The target is a Fur family ferric uptake regulator from Chloroflexota, possibly a single domain of the protein. Its binding site is largely helical, a hydrophobic patch set among charged side chains.

Target sequence: MGFTELANARLETIGFRSTAPRRAVLRAIEAAGAPFTVEDLLASLPDVGRATVFRTIKLLHELDLLCRVPLEDGSVRYQLSEGGHHHHLVCRGCGRFTEFTDLELDARIQEQARAHDFILEGHAVELYGLCRECRGQGA

Starting binder, an 86-residue minibinder: SELRELKDELFNELDDLFDKNAEDENIVELFIDFIEEFRDAHKLSKEFNKAIDKFIKDLEKKGKKISPWEVFNIISDFKDDVKKIQ

Co-folded model of the target and the binder:
Amino acid sequence: MGFTELANARLETIGFRSTAPRRAVLRAIEAAGAPFTVEDLLASLPDVGRATVFRTIKLLHELDLLCRVPLEDGSVRYQLSEGGHHHHLVCRGCGRFTEFTDLELDARIQEQARAHDFILEGHAVELYGLCRECRGQGA
Amino acid sequence: SELRELKDELFNELDDLFDKNAEDENIVELFIDFIEEFRDAHKLSKEFNKAIDKFIKDLEKKGKKISPWEVFNIISDFKDDVKKIQ
């Protein structure tokens, strides 16, 4: 099952009907294949209203089907989620991001929440730097 | 019903206004002007007017440097409030 069909099925289970404009947004996200901005998505969808694009992105993020990665310059990039992971290495040179998993890091984050009597409902970790390709080019 | 049709009309107009003006520096004023006009044109319940008051307050709190996402979220919250009105 492809992303568009999966996402549409998930949206229907929480009460959002499938519509042609929303399916167009889902297909554009699936076709992007790489991190994208809202501006990129809007440019590829001239016949879809901005509210529909924004609504679709918001819903997909709430369903953990998109990762949202805010950058230092205030812009935001989105990418298809690979199972709800929220740890990224973000290259400042090319903009690619790579997910990582670290159970010890997760455990330490939980320890901090517990030590402050906090019920942790989620977290995200973004690490900014240069990937191997970009660090070799700009040394 | 008349209420349901009124809500649908309102929601479509909010979406249209957002679609046309998301990058407008005066977007807060545009929405406030629109919703006050809407309120004046209809005989609305106390609950509906309370939702409108909150919508205006949320917009005014953000001021002139509001982002399109902030506007969208305020509209979305308002729509949710209106959906609950009987």

The target's helices supply V38, E39, R50, A51, F54, R55, I57 and K58, with G49 in a loop and Y78 in a strand. The binder meets this surface with helix 1, the following loop and helix 4. All structures and outcomes here are computed, and none has been measured. Each mutant is made from, and compared with, the working design, meaning the best binder so far.

D19→E + K79→D is predicted to impair binding. In binder helix 1, D19 lies against target G49 and hydrogen-bonds to the backbone of R50 and A51, while K79 in helix 4 sits near the like-charged target R55. The mutant has no reliable docked model. A longer glutamate may miss the backbone bonds, but the two mutations cannot be separated.

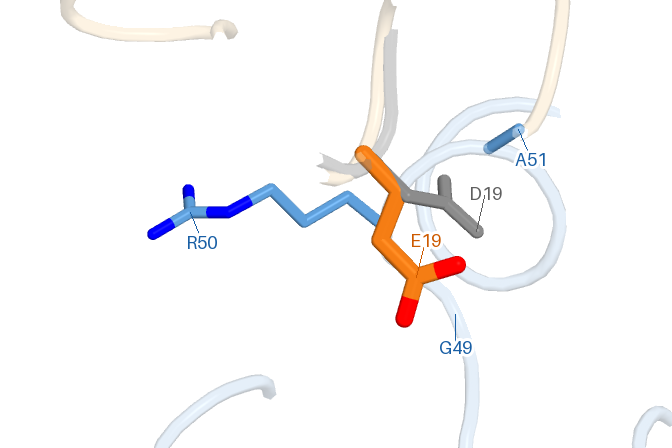
D19→E laid onto the earlier pose beside target G49, R50 and A51, with the old side chain gray, the new one orange and target residues blue. Only one of the repeated predictions is pictured each time, with dashes for its possible hydrogen bonds; the text counts only contacts that most of the models share.

With F72→Y in place, the binder is predicted to underperform the working design. F72, in helix 4, rests on target A51, F54 and R55. Adding just a hydroxyl leaves no trustworthy pose, which suggests a snug site with little room for a polar ring tip.

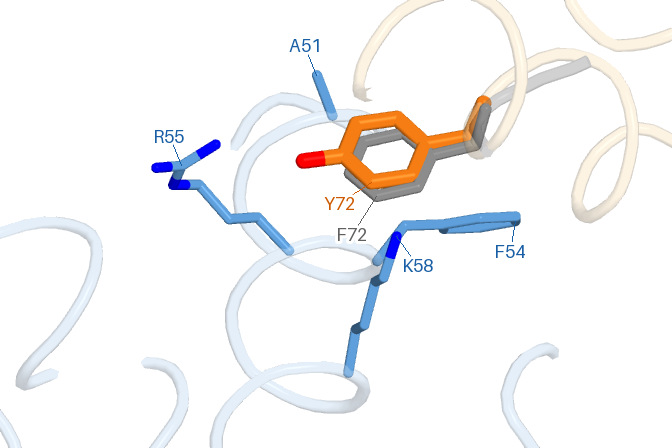
F72→Y with target A51, F54, R55 and K58.

P68→L + F72→S + S76→T on the target: a predicted impairment of binding. All lie in helix 4, where P68 contacts target F54 and S76 grazes K58. The mutant cannot be placed with confidence. Losing the large hydrophobic ring at 72 is a plausible cause, though it is not isolated.

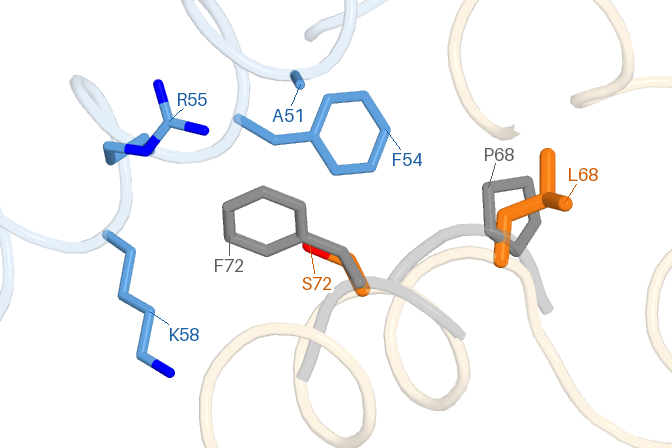
F72→S and P68→L laid onto the earlier pose, with target A51, F54, R55 and K58.

Introduce D19→N + P68→E + F72→M and what you get is a predicted decline in binding, again without a dependable pose. Asparagine removes the charge facing the backbone of target R50 and A51, glutamate puts a charge beside F54, and methionine trades a flat ring for a flexible chain. Any of these could contribute.

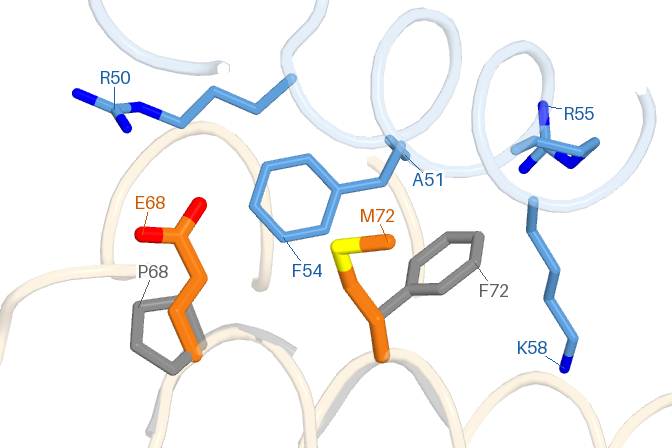
F72→M and P68→E laid onto the earlier pose, with target R50, A51, F54, R55 and K58.

The binder with K79→R is predicted to outbind the working design, and takes its place. Arginine, like the lysine before it, is a positive charge near target R55. Its more diffuse charge may be easier to accommodate, but the contacts do not explain the gain.

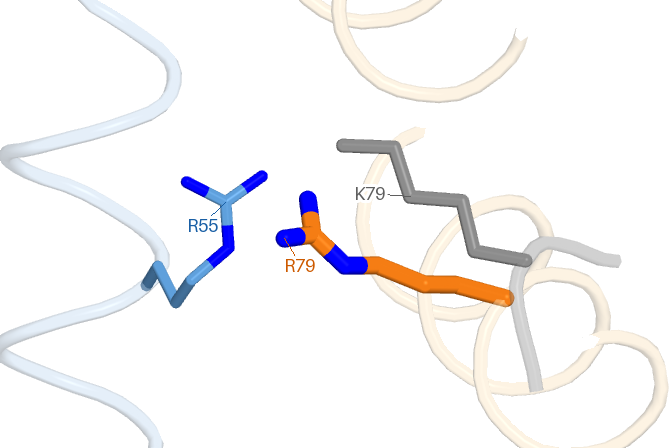
K79→R with target R55.

With N73→D in place, the binder appears in the model to underperform the working design. This helix 4 position exchanges a hydrogen bond to target K58 for a salt bridge. Pairing opposite charges is evidently not enough here, perhaps because the bridge does not repay the cost of shedding water.

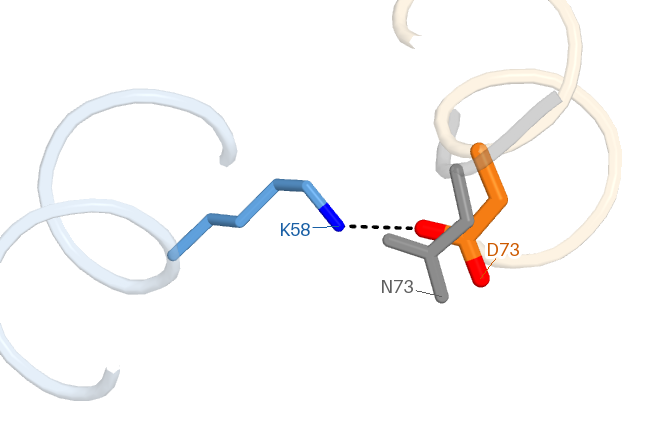
N73→D with target K58.

P68→E + N73→D + K83→R is predicted to improve binding, and the set is carried forward. E68 keeps proline's contact with target F54 and adds a salt bridge to R50, despite lying near the acidic E39. D73 again pairs with K58, and binder D19 now also leans on R50. At the end of helix 4, K83 brushed target F16, whereas R83 has no lasting contact. Since N73→D fared worse alone, the new bridge from E68 is the likeliest source of the gain, though no mutant tests it singly.

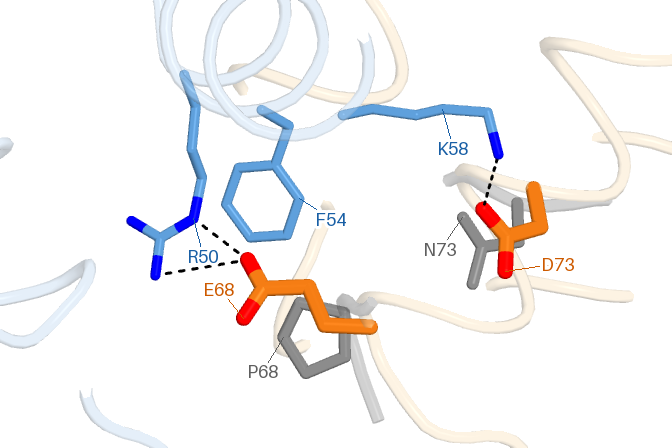
P68→E and N73→D with target R50, F54 and K58.

With A22→S + I27→V in place, the binder is expected to outperform the working design, and both mutations stay. In the binder's loop, A22 only skimmed target R50, while serine hydrogen-bonds to it; the extra contact between binder D19 and R50 disappears. Position 27, in helix 2, is off the interface with either residue. The new bond is the visible explanation, but an effect of valine on the fold remains possible.

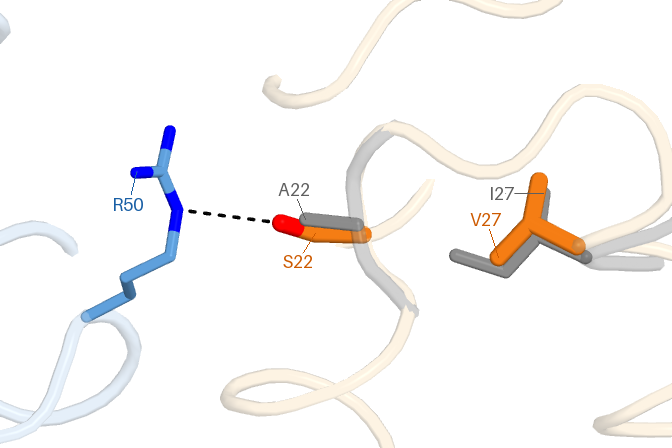
A22→S and I27→V with target R50.

S22→E + E68→Q on the target: a large predicted loss of binding. The salt bridge to target R50 effectively moves from 68 to 22. E22 lies along the arginine, while Q68 hydrogen-bonds to it and still touches F54. Binder F18 gains a backbone hydrogen bond to R50, and D19 leans on it again. These added contacts do not account for the loss; possibly where the charge sits around R50 matters more than how much touches it.

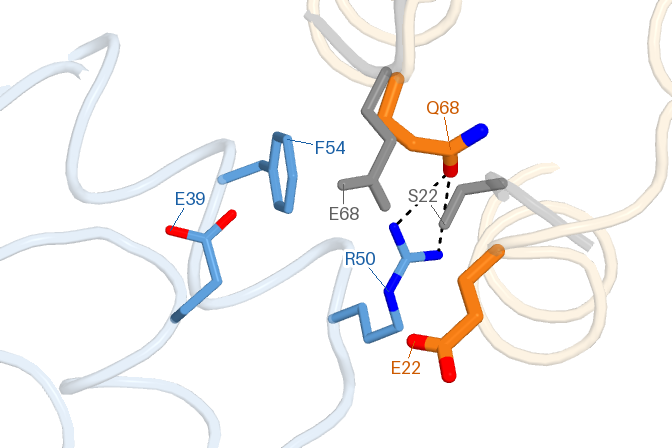
E68→Q and S22→E with target E39, R50 and F54.

Introduce F18→Y + E68→D + F72→L and the model gives a steep decline in predicted binding, with no credible pose. F18, in helix 1, covers target R50, A51 and F54, and F72 by now reaches K58 as well. The mutant adds a hydroxyl to one ring, removes the other and shortens the acid that reaches R50, so blame cannot be assigned.

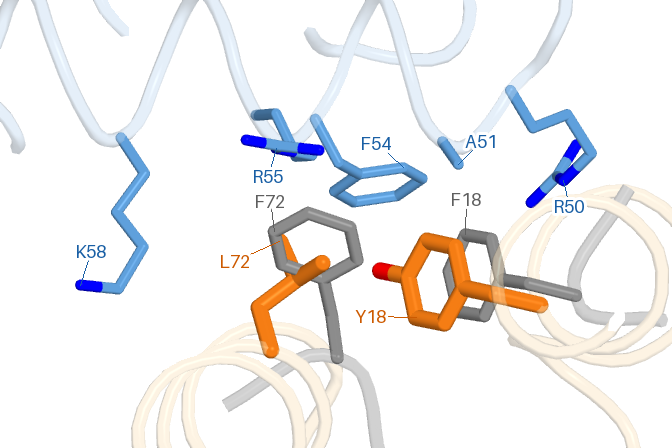
F72→L and F18→Y with target R50, A51, F54, R55 and K58.

The binder with S22→Y + E23→W + D73→Q is predicted to fall far short of the working design. In the loop, S22 hydrogen-bonds to target R50, and E23 lies against it in a salt bridge, close to E39. No convincing complex emerges. Bulky aromatics may crowd this polar corner, and glutamine at 73 also gives up the charge paired with target K58.

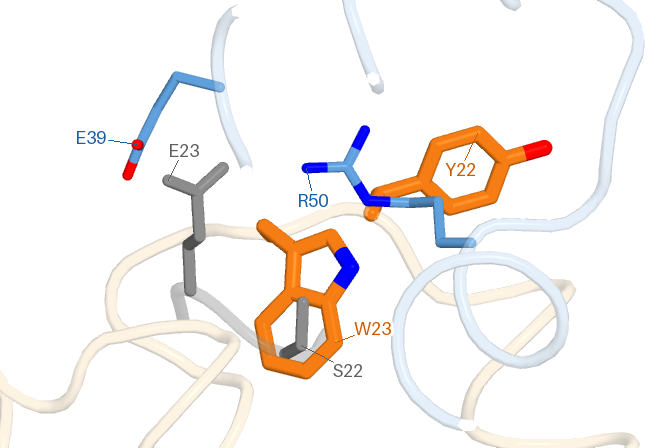
E23→W and S22→Y with target E39 and R50.

With E23→Q + E68→G + F72→Y in place, the binder appears in the model to underperform the working design badly, and its placement is uncertain. Both glutamates that bridge to target R50 go, along with the side chain at 68 that touches F54. The tyrosine, already unfavorable alone, may explain part of the drop.

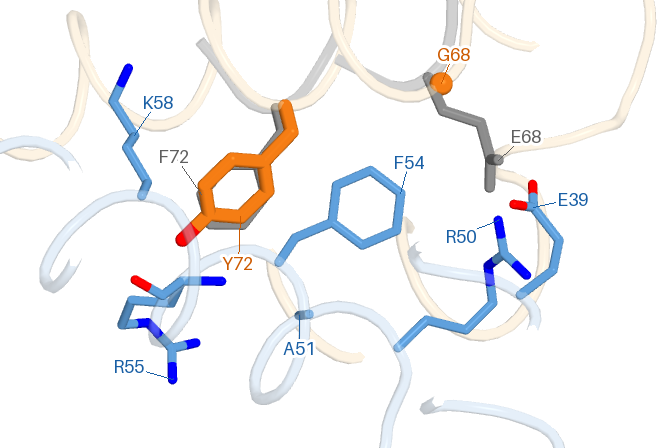
F72→Y and E68→G with target E39, R50, A51, F54, R55 and K58.

E23→Q + F78→L is expected to improve binding, and this mutant becomes the working design. Glutamine gives up the salt bridge and only skirts target R50 and E39. Removing a negative charge near E39 may be worth more than that bridge, with binder E68 still pairing with R50. Position 78 in helix 4 makes no persistent target contact before or after, but could share the credit through the binder's own packing.

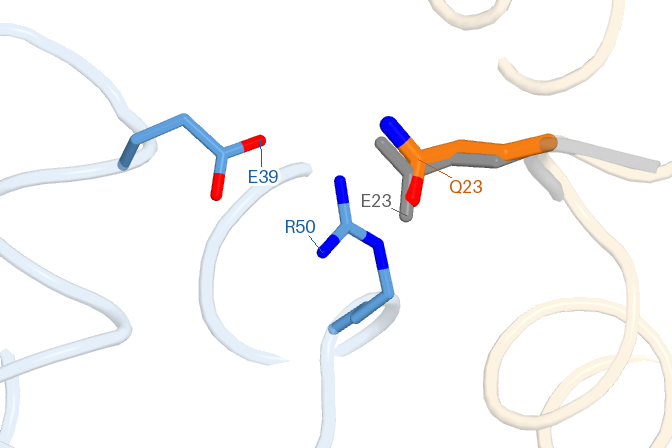
E23→Q with target E39 and R50.

With S76→L + D80→F in place, the binder is predicted to underperform the working design. S76 now rests against target K58, and leucine does the same, while position 80 in helix 4 stays clear of the target. The added hydrophobic bulk finds no new partner and may be left exposed, though the contacts show no clear cause.

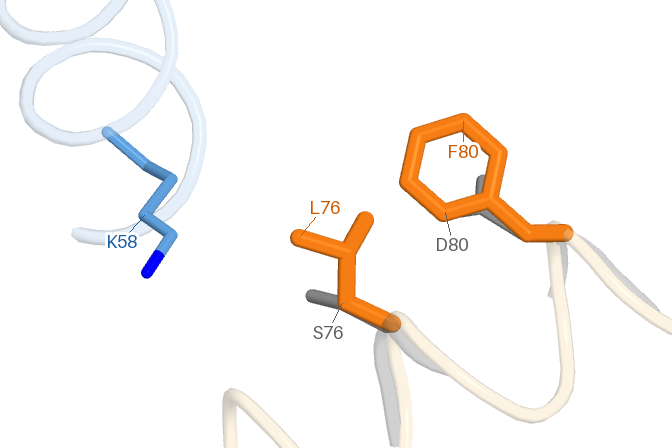
S76→L and D80→F with target K58.

F18→H + D19→G + D73→A on the target: a severe impairment of predicted binding, with no well-defined pose. Histidine makes the ring over target A51 and F54 smaller and more polar, glycine removes the side chain facing the R50 and A51 backbone, and alanine cannot pair with K58. The losses may well compound.

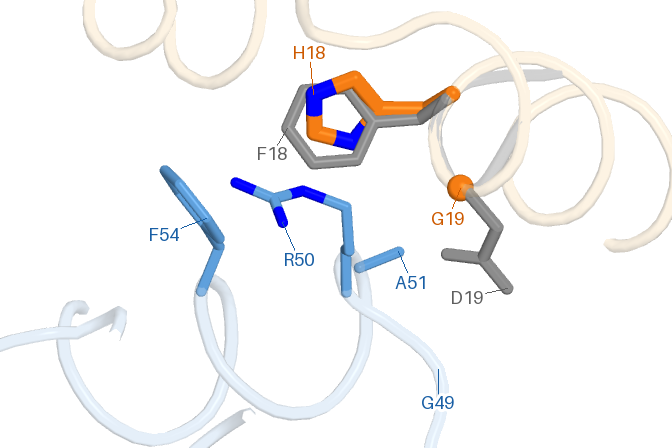
F18→H and D19→G laid onto the earlier pose, with target G49, R50, A51 and F54.

Introduce Q23→R + D80→F and what you get is no real shift in predicted binding, so neither is kept. Arginine lies against target R50 where glutamine hardly reached, and that contact may offset their like charges. F80 again stays off the interface. Its apparent harmlessness here hints that leucine at 76 caused the earlier decline.

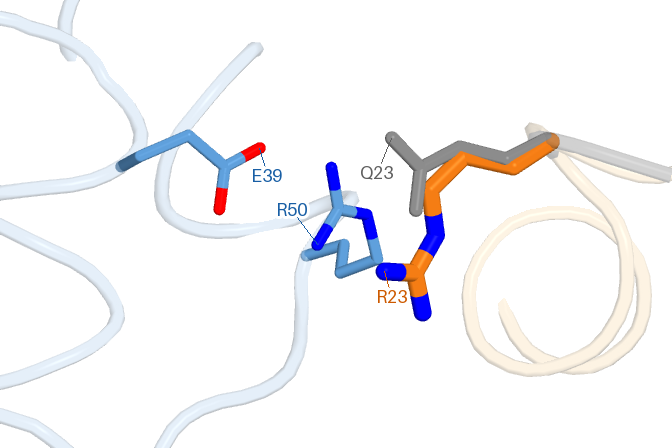
Q23→R with target E39 and R50.

The binder with E47→K is predicted to roughly match the working design, which stays as it is. Neither residue at this helix 3 position holds a contact with the target, consistent with the charge reversal having little effect.

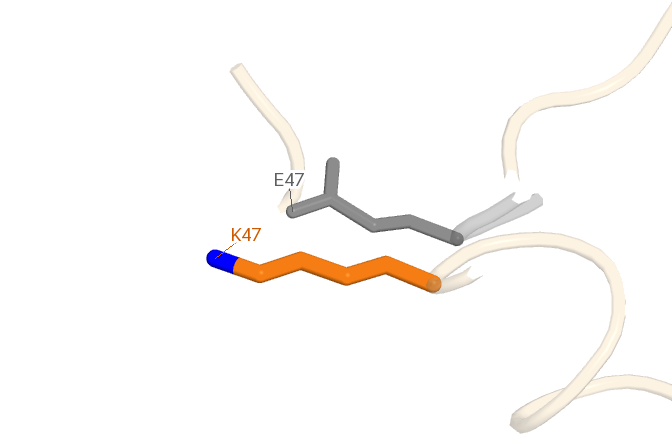
E47→K, with no target residue near enough to draw.

The best design overall carries A22→S + E23→Q + I27→V + P68→E + N73→D + F78→L + K79→R + K83→R. Its modelled interface is confident, and it is predicted to bind far better than the starting design.

Final binder: SELRELKDELFNELDDLFDKNSQDENVVELFIDFIEEFRDAHKLSKEFNKAIDKFIKDLEKKGKKISEWEVFDIISDLRDDVRKIQ

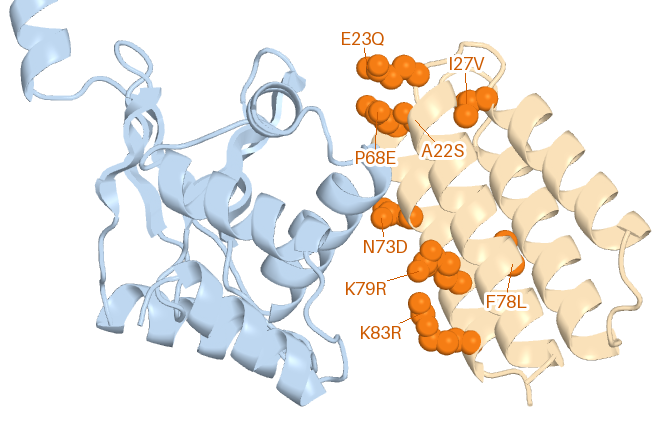
The final complex, target pale blue and binder pale orange, with side chains that differ from the start shown as orange spheres.

The predictions favor an aromatic center over target A51 and F54, made of binder F18, W69 and F72, with W69 also reaching target V38, I57 and K58. The evidence is firmest for phenylalanine at 72, where even tyrosine alone fares worse. F18 changes only in combinations, and W69 is never varied.

Around that center they favor well-placed polar side chains. Binder D15, also unvaried, bridges to target R55, and the short acid D19 meets the backbone of R50 and A51. The R50 side chain is best served by a small serine at 22 and a glutamate at 68, with neutral glutamine at 23 near target E39. Beside target K58, serine suits position 76, while aspartate at 73 is supported only in combination. Arginine is preferred to lysine at 79, for reasons the contacts leave open.

The predictions argue against disturbing the phenylalanines or D19, moving the acid from 68 to 22, and adding bulk at 22 or 76, although most of these warnings rest on combined mutations. An extra salt bridge is no guarantee of better predicted binding on this target.